# A minibinder for Carboxylicivirga gamma-glutamylcyclotransferase

The surface in question, on a gamma-glutamylcyclotransferase from Carboxylicivirga, spans strands, helices and loops and mixes aliphatic, aromatic and acidic side chains. The binder is a helical protein of 63 residues.

Target: MSPNNGHYLFVYGTLLNNSDHPMATYLNQQAKFITSGFLVGKLYKVDDYPGAIVTQQIDERVYGQIYSLLSEEQVLNELDKYEETGVDFSEPCEYIREVVEVFDDFGMVFNCWVYLYNWPVDDLVHIPSGNYRAYLTQTS

Starting binder: SIEELIRIFEGMNFDEMMDFLEALRLRYKKRKENGEVDEEDEEEYLEIRRRLLRVKRRRFYIF

The two are predicted to dock like this:
């Protein structure tokens, strides 16, 4: 049995630092920051927003923040609406939501919901640091 | 034109953007159910939708 029952949320962008984002106010009320962490994967620049994929190369990391959710189902339903995940079209959604293992600095494992990029990445700019906030600071 | 539509969409707030995307989707779905959409119409719709979603995400991404 995992020491962390239930699923957390992992965010690898800048959502909660954007005071103009309508979902930021909602999440500040419905989520509690737990710790920083990373998943094994690669981070890409998708136009002016980030996208991550999961890989199996343990030296590849996507850094972000882990949150607990007060009402998991309710919060995830609202987030899915914002990203139009599961919209009824013949085209696959740009992001899919999956449970991914995320690690903190002490090696603790958190099972987190993550919005992963679901379109081809071949033509996207790879962000080698895996840290989107740092990337924005360097490119702003 | 698509560019003119994008400029109008860029001027919307979040609720307006969400309403616009929903209206666009419902209009397309109704036309498709009525047999008024060929392959070129579908490709044009999907391209417009993709571009509008990226405009929205520049300002309102969750991640």
């Amino acid at each position: 049995m995992s020491p962390n029952n239930g699923h957390y949320l992992f965010v690898y962008g800048t959502l909660l630092n954007n005071s103009d984002h309508p979902m930021a106010t909602y999440l500040n009320q419905q989520a509690k920051f737990i710790t920083s962490g990373f998943l094994v994967g690669k981070l890409y620049k998708v136009d002016d927003y980030p996208g991550a994929i999961v890989t199996q190369q343990i030296d590849e990391r996507v850094y972000g923040q882990i949150y607990s959710l007060l009402s998991e189902e309710q919060v995830l339903n609202e987030l899915d609406k914002y990203e139009e995940t599961g919209v009824d079209f013949s085209e696959p959604c740009e992001y899919i939501r999956e449970v991914v293992e995320v690690f903190d600095d002490f090696g603790m494992v958190f099972n987190c919901w993550v919005y992963l990029y679901n379109w081809p990445v071949d033509d996207l700019v790879h962000i080698p640091s895996g840290n989107y906030r740092a990337y924005l600071t360097q490119t702003s | 034109s698509i560019e003119e539509l994008i400029r109008i969409f860029e001027g919307m707030n979040f609720d307006e953007m969400m309403d616009f995307l929903e209206a666009l989707r419902l209009r397309y779905k109704k036309r498709k159910e009525n047999g008024e959409v060929d392959e070129e119409d579908e490709e044009e719709y999907l391209e417009i939708r993709r571009r509008l979603l990226r405009v929205k995400r520049r300002r309102f991404y969750i991640f």

All structures and effects on binding are computed estimates, untested by experiment. Each variant is compared with the working design, the best so far.

## Glu42→Arg

Problem: What does reversing a charge in binder helix 3 with Glu42→Arg do?

Solution: Predicted affinity is about the same. Neither design docks convincingly, so there are no reliable contacts to interpret.

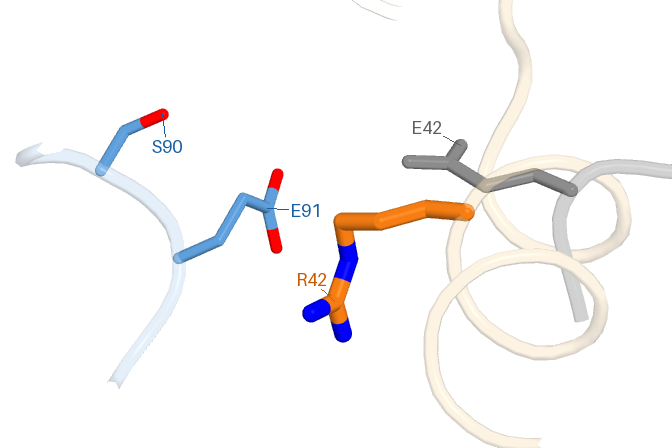
Glu42→Arg beside target Ser90 and Glu91, with the old side chain gray, the new one orange and target residues blue. Only one of the repeated predictions is pictured each time, with dashes for its possible hydrogen bonds; the text goes by what most predictions agree on, which may be fewer bonds.

## Ile62→Leu and Phe63→Ile

Problem: How do Ile62→Leu and Phe63→Ile fare in the binder's tail?

Solution: The variant is about as likely to bind, by the model, and its placement remains uncertain.

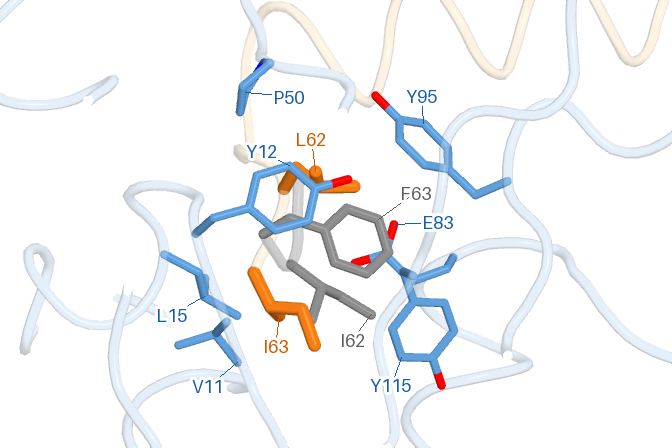
Ile62→Leu and Phe63→Ile with target Val11, Leu15 and Tyr95.

## Ile62→Leu

Problem: What about the tail mutation Ile62→Leu alone?

Solution: Predicted affinity hardly moves. Shifting the side chain's branch point yields no dependable binding mode.

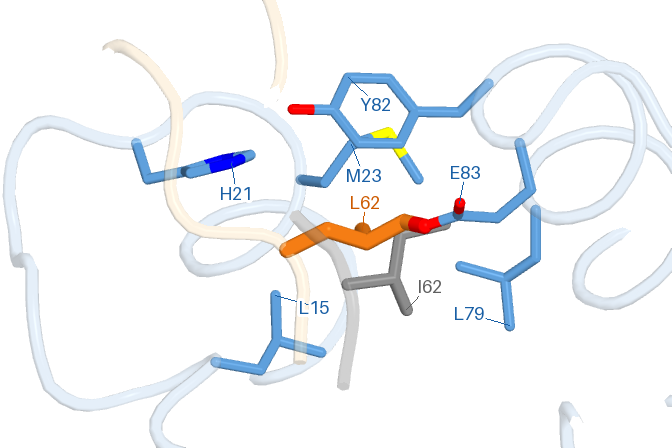
Ile62→Leu with target Leu15, Leu79 and Tyr82.

## Tyr61→Pro and Ile62→Leu

Problem: What if the tail takes both Tyr61→Pro and Ile62→Leu?

Solution: This is a comparable predicted binder, still without a settled position. The starting sequence remains the working design.

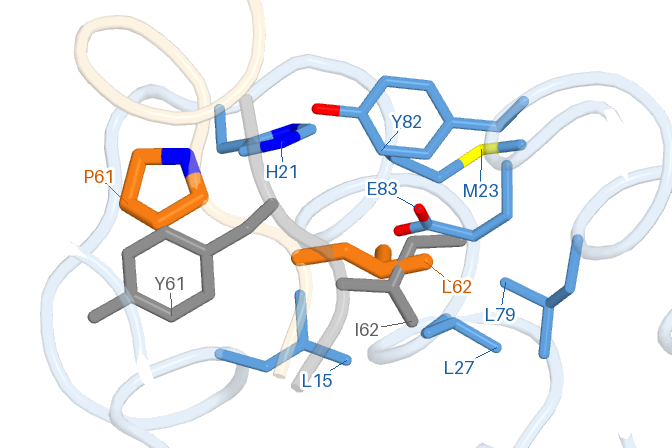
Tyr61→Pro and Ile62→Leu with target Leu15, His21 and Tyr82.

## Arg50→Lys and Tyr61→Pro

Problem: What happens when Tyr61→Pro accompanies Arg50→Lys in helix 3?

Solution: Predicted affinity is higher, and both mutations are kept. The binder now docks, with Lys50 against target Trp119 and the Pro61 backbone hydrogen-bonded to target Tyr82. Proline may stiffen the tail, but it did not help alongside Leu62, so neither mutation earns sole credit.

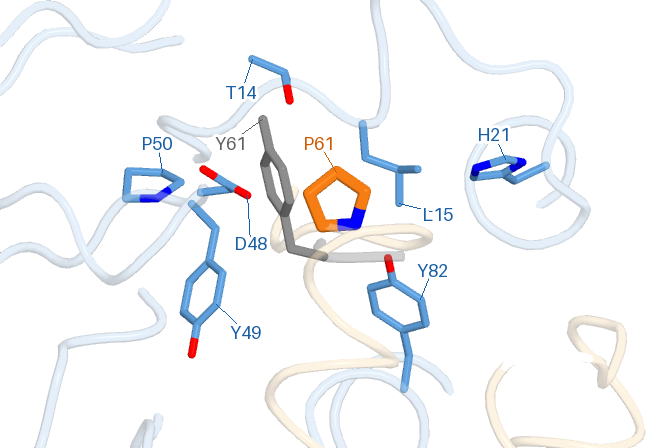
Tyr61→Pro with target Thr14, Leu15 and Tyr82.

## Arg25→Lys and Arg57→His

Problem: What follows from Arg25→Lys in helix 2 and Arg57→His in helix 3?

Solution: The variant is a poorer predicted binder and loses its defined placement. In the working design, Arg25 touches target Phe89, while Arg57 forms salt bridges with target Glu83 and Glu94. Histidine, shorter and mostly neutral, probably cannot bridge both, though either mutation may contribute.

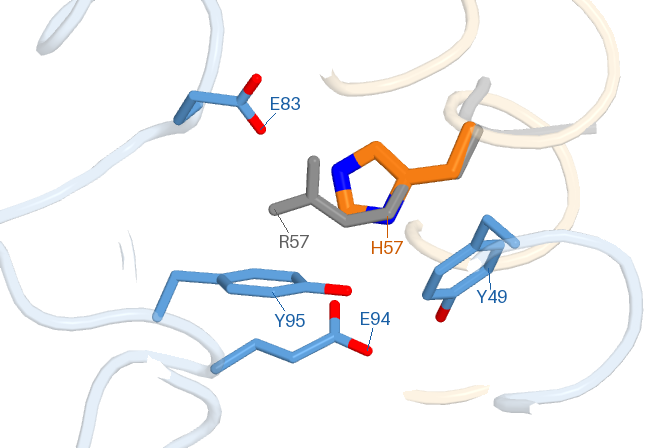
Arg57→His with target Tyr49, Glu83, Glu94 and Tyr95.

## Arg57→Lys

Problem: How does Arg57→Lys, which keeps the charge, compare?

Solution: Predicted affinity is lower, and docking becomes uncertain. Besides its salt bridges, Arg57 hydrogen-bonds to the target's Glu83 backbone and lies against target Tyr49 and Tyr95. Its flat guanidinium group, with several hydrogen-bond donors, appears to supply more than charge.

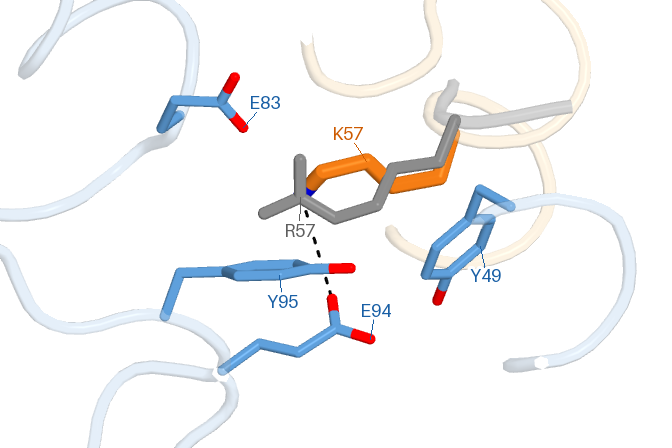
Arg57→Lys with target Tyr49, Glu83, Glu94 and Tyr95.

## Ile62→Leu and Phe63→Ile, with Lys50 and Pro61

Problem: What do Ile62→Leu and Phe63→Ile do in a docked tail?

Solution: Predicted affinity is essentially unchanged, so neither is kept. Leu62 adds contact with target Tyr12 and backbone hydrogen bonds to target Thr14 and Leu15, while Ile63 keeps most of phenylalanine's neighbors. Losses elsewhere, including binder Arg49's salt bridge to target Glu91, may offset the gains.

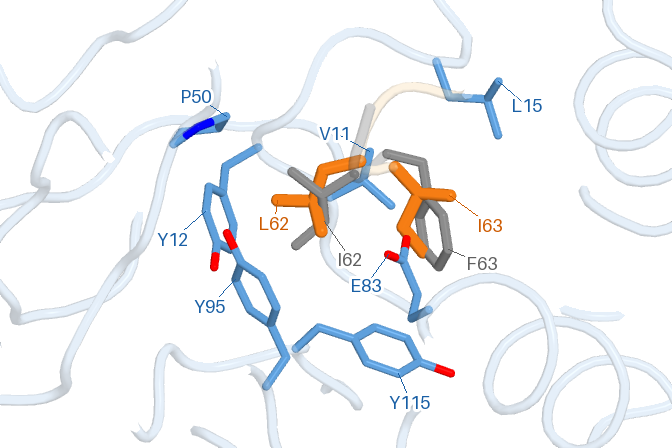
Ile62→Leu and Phe63→Ile with target Tyr12, Leu15 and Pro50.

## Arg54→Gly and Arg58→Gln

Problem: How does the design respond to Arg54→Gly and Arg58→Gln in helix 3?

Solution: It is far less likely to bind, by the model, and no reliable complex emerges. Arg54 had contacted target Asp47 and Tyr49, and Arg58 had paired with Asp47. Lost charge and glycine's tendency to loosen helices could both matter.

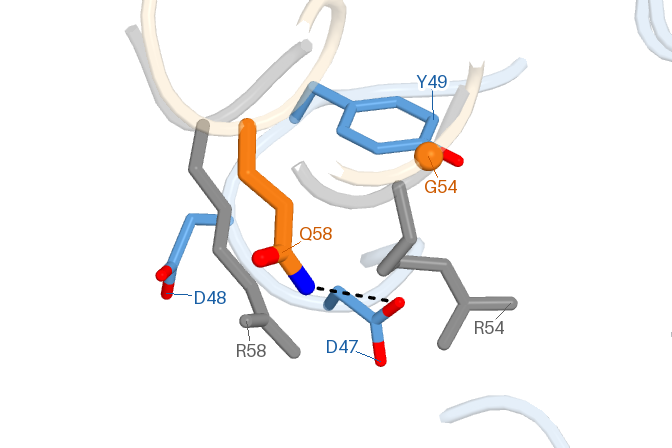
Arg54→Gly and Arg58→Gln with target Asp47, Asp48 and Tyr49.

## Leu21→Gln and Arg25→Tyr

Problem: What comes of Leu21→Gln and Arg25→Tyr in helix 2?

Solution: Predicted affinity is much lower. Leu21 had rested on target Glu84 and Arg25 on target Phe89, but the variant cannot be placed reliably. Losing a nonpolar side chain, a positive charge near acidic residues, or both may be responsible.

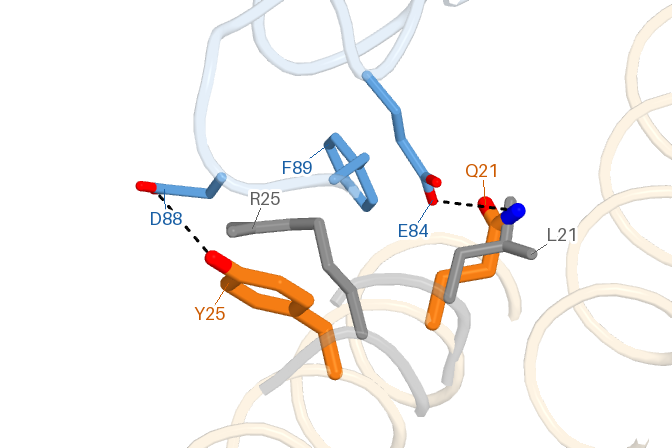
Leu21→Gln and Arg25→Tyr with target Glu84, Asp88 and Phe89.

## Lys29→Arg and Ile62→Leu

Problem: What if Lys29→Arg in helix 2 joins Ile62→Leu?

Solution: The result is a poorer predicted binder with uncertain docking. Lys29 had only grazed target Asp88, while Ile62 had nestled against target Pro50, Glu83 and Tyr95. Leu62 was tolerated earlier, and these contacts do not explain the loss.

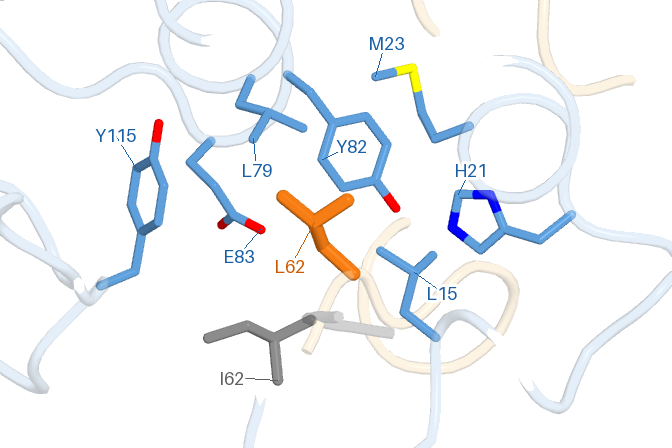
Ile62→Leu with target Leu15, Tyr82 and Glu83.

## Glu42→Arg and Phe63→Ile

Problem: How do Glu42→Arg in helix 3 and Phe63→Ile in the tail fare together?

Solution: Predicted affinity is much higher, and both enter the working design. Glu42 had no steady partner, whereas Arg42 brushes target Glu91 and Pro92, plausibly easing charge repulsion. Ile63 keeps the hydrophobic contacts with target Leu9, Val11, Leu15, Leu79 and Tyr115, and binder Lys56 gains a salt bridge to target Glu84. Neither mutation is tested alone in this background, so the gain belongs to the pair.

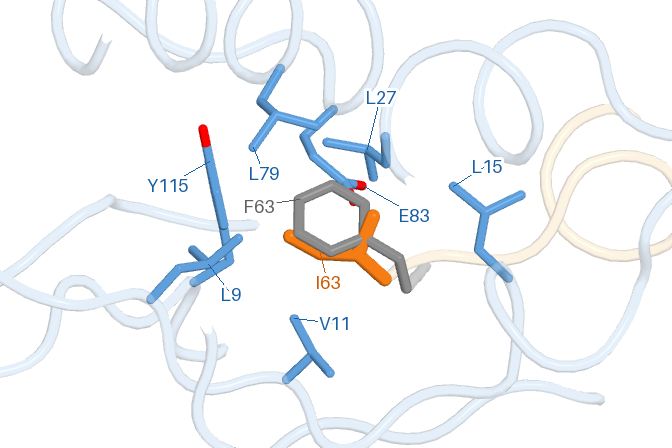
Phe63→Ile with target Leu9, Val11, Leu15, Leu79 and Tyr115.

## Leu46→Glu and Arg54→Lys

Problem: What is the effect of Leu46→Glu and Arg54→Lys in helix 3?

Solution: By the model, binding is far less likely. Position 46 trades a light touch on target Glu91 for a hydrogen bond to target Ser90. Position 54, formerly against target Asp47 and Tyr49, makes salt bridges to target Asp47 and Glu94. These gains may be outweighed by adding an acid near an acidic loop, and by contacts lost at binder Leu21, Arg25 and Arg49.

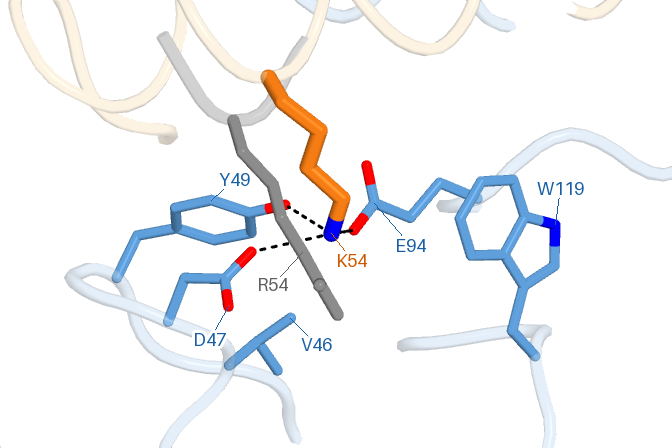
Arg54→Lys with target Asp47, Tyr49 and Glu94.

## Leu53→Phe

Problem: What does an aromatic ring do in helix 3, with Leu53→Phe?

Solution: It makes a much poorer predicted binder. Phe53 keeps leucine's contact with target Glu84 and reaches target Glu94, but binder Arg25 and Arg49 lose hydrogen bonds to the target backbone at Asp88 and Ser90. The bulkier ring may shift the helices, a cost that new contacts elsewhere apparently do not repay.

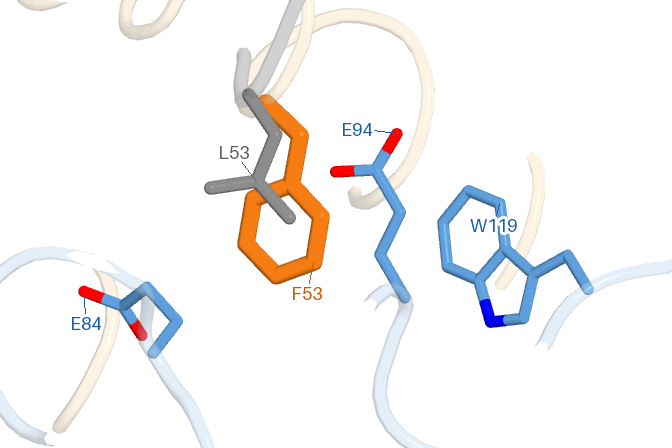
Leu53→Phe with target Glu84, Glu94 and Trp119.

## Arg49→Lys

Problem: How does Arg49→Lys in helix 3 turn out?

Solution: The variant is more likely to bind, by the model, and becomes the working design. Arginine's hydrogen bonds to the target backbone at Ser90 and Pro92 give way to a salt bridge with target Asp88 and packing against target Trp119. Lysine's charged tip and nonpolar stem seem to suit these two neighbors.

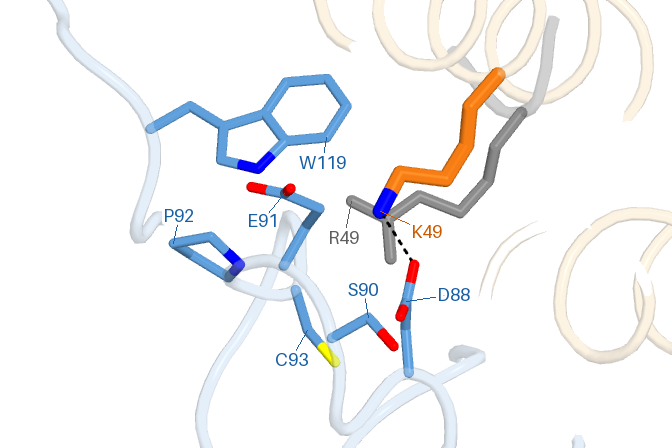
Arg49→Lys with target Asp88, Ser90, Pro92 and Trp119.

## Leu53→Met and Lys56→Tyr

Problem: What results from Leu53→Met and Lys56→Tyr in helix 3?

Solution: Predicted affinity is lower. Met53 lacks leucine's contact with target Trp119. Tyr56 retains a hydrogen bond to the target's Tyr82 backbone but gives up the salt bridge to target Glu84. Either loss could account for the decline.

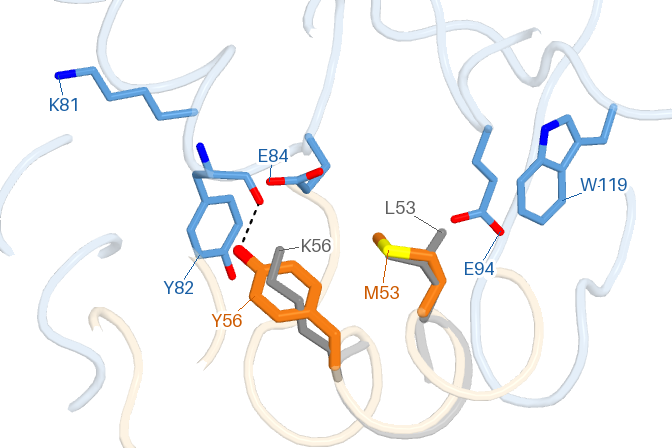
Leu53→Met and Lys56→Tyr with target Tyr82, Glu84 and Trp119.

## What the target wants

The best design carries Glu42→Arg, Arg49→Lys, Arg50→Lys, Tyr61→Pro and Phe63→Ile. Its predicted affinity is far higher than the starting binder's, and its interface is modeled with confidence.

Final binder: SIEELIRIFEGMNFDEMMDFLEALRLRYKKRKENGEVDEEDREEYLEIKKRLLRVKRRRFPII

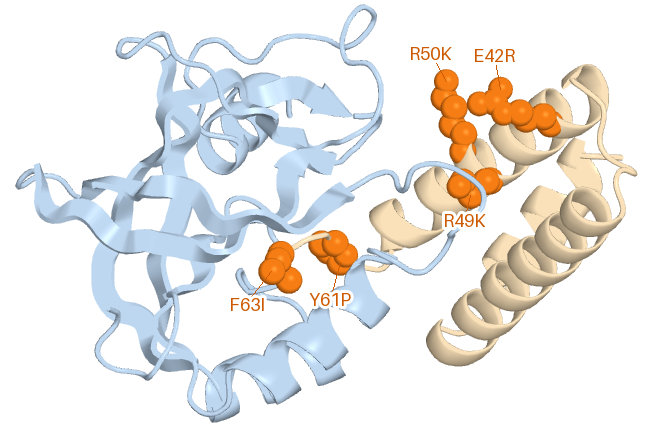
The final complex, with the target pale blue, the binder pale orange and the mutated side chains as orange spheres.

The predictions favor a hydrophobic binder tail, Phe60 through Ile63, with proline at 61 and aliphatic side chains at 62 and 63. Its backbone hydrogen-bonds to target Gly13, Thr14 and Leu15, and its last side chain sits among target Leu9, Val11 and Leu79.

Along the helices, they favor positive charge facing the target's acids: binder Arg25 and Lys56 toward Glu84, Arg42 toward Glu91, Lys49 toward Asp88, Arg54 toward Glu94, Arg57 toward Glu83 and Glu94, and Arg58 toward Asp47 and Asp48. Shape counts too, with arginine preferred at 57 and lysine at 49. Binder Lys50 and Leu53 cover target Trp119, and binder Leu21 rests on target Glu84.

The predictions argue against lysine at 57 and phenylalanine at 53. Less certainly, because the mutations came in pairs, they also disfavor an acid at 46 and the removal of positive charge at 25, 54, 56 or 58.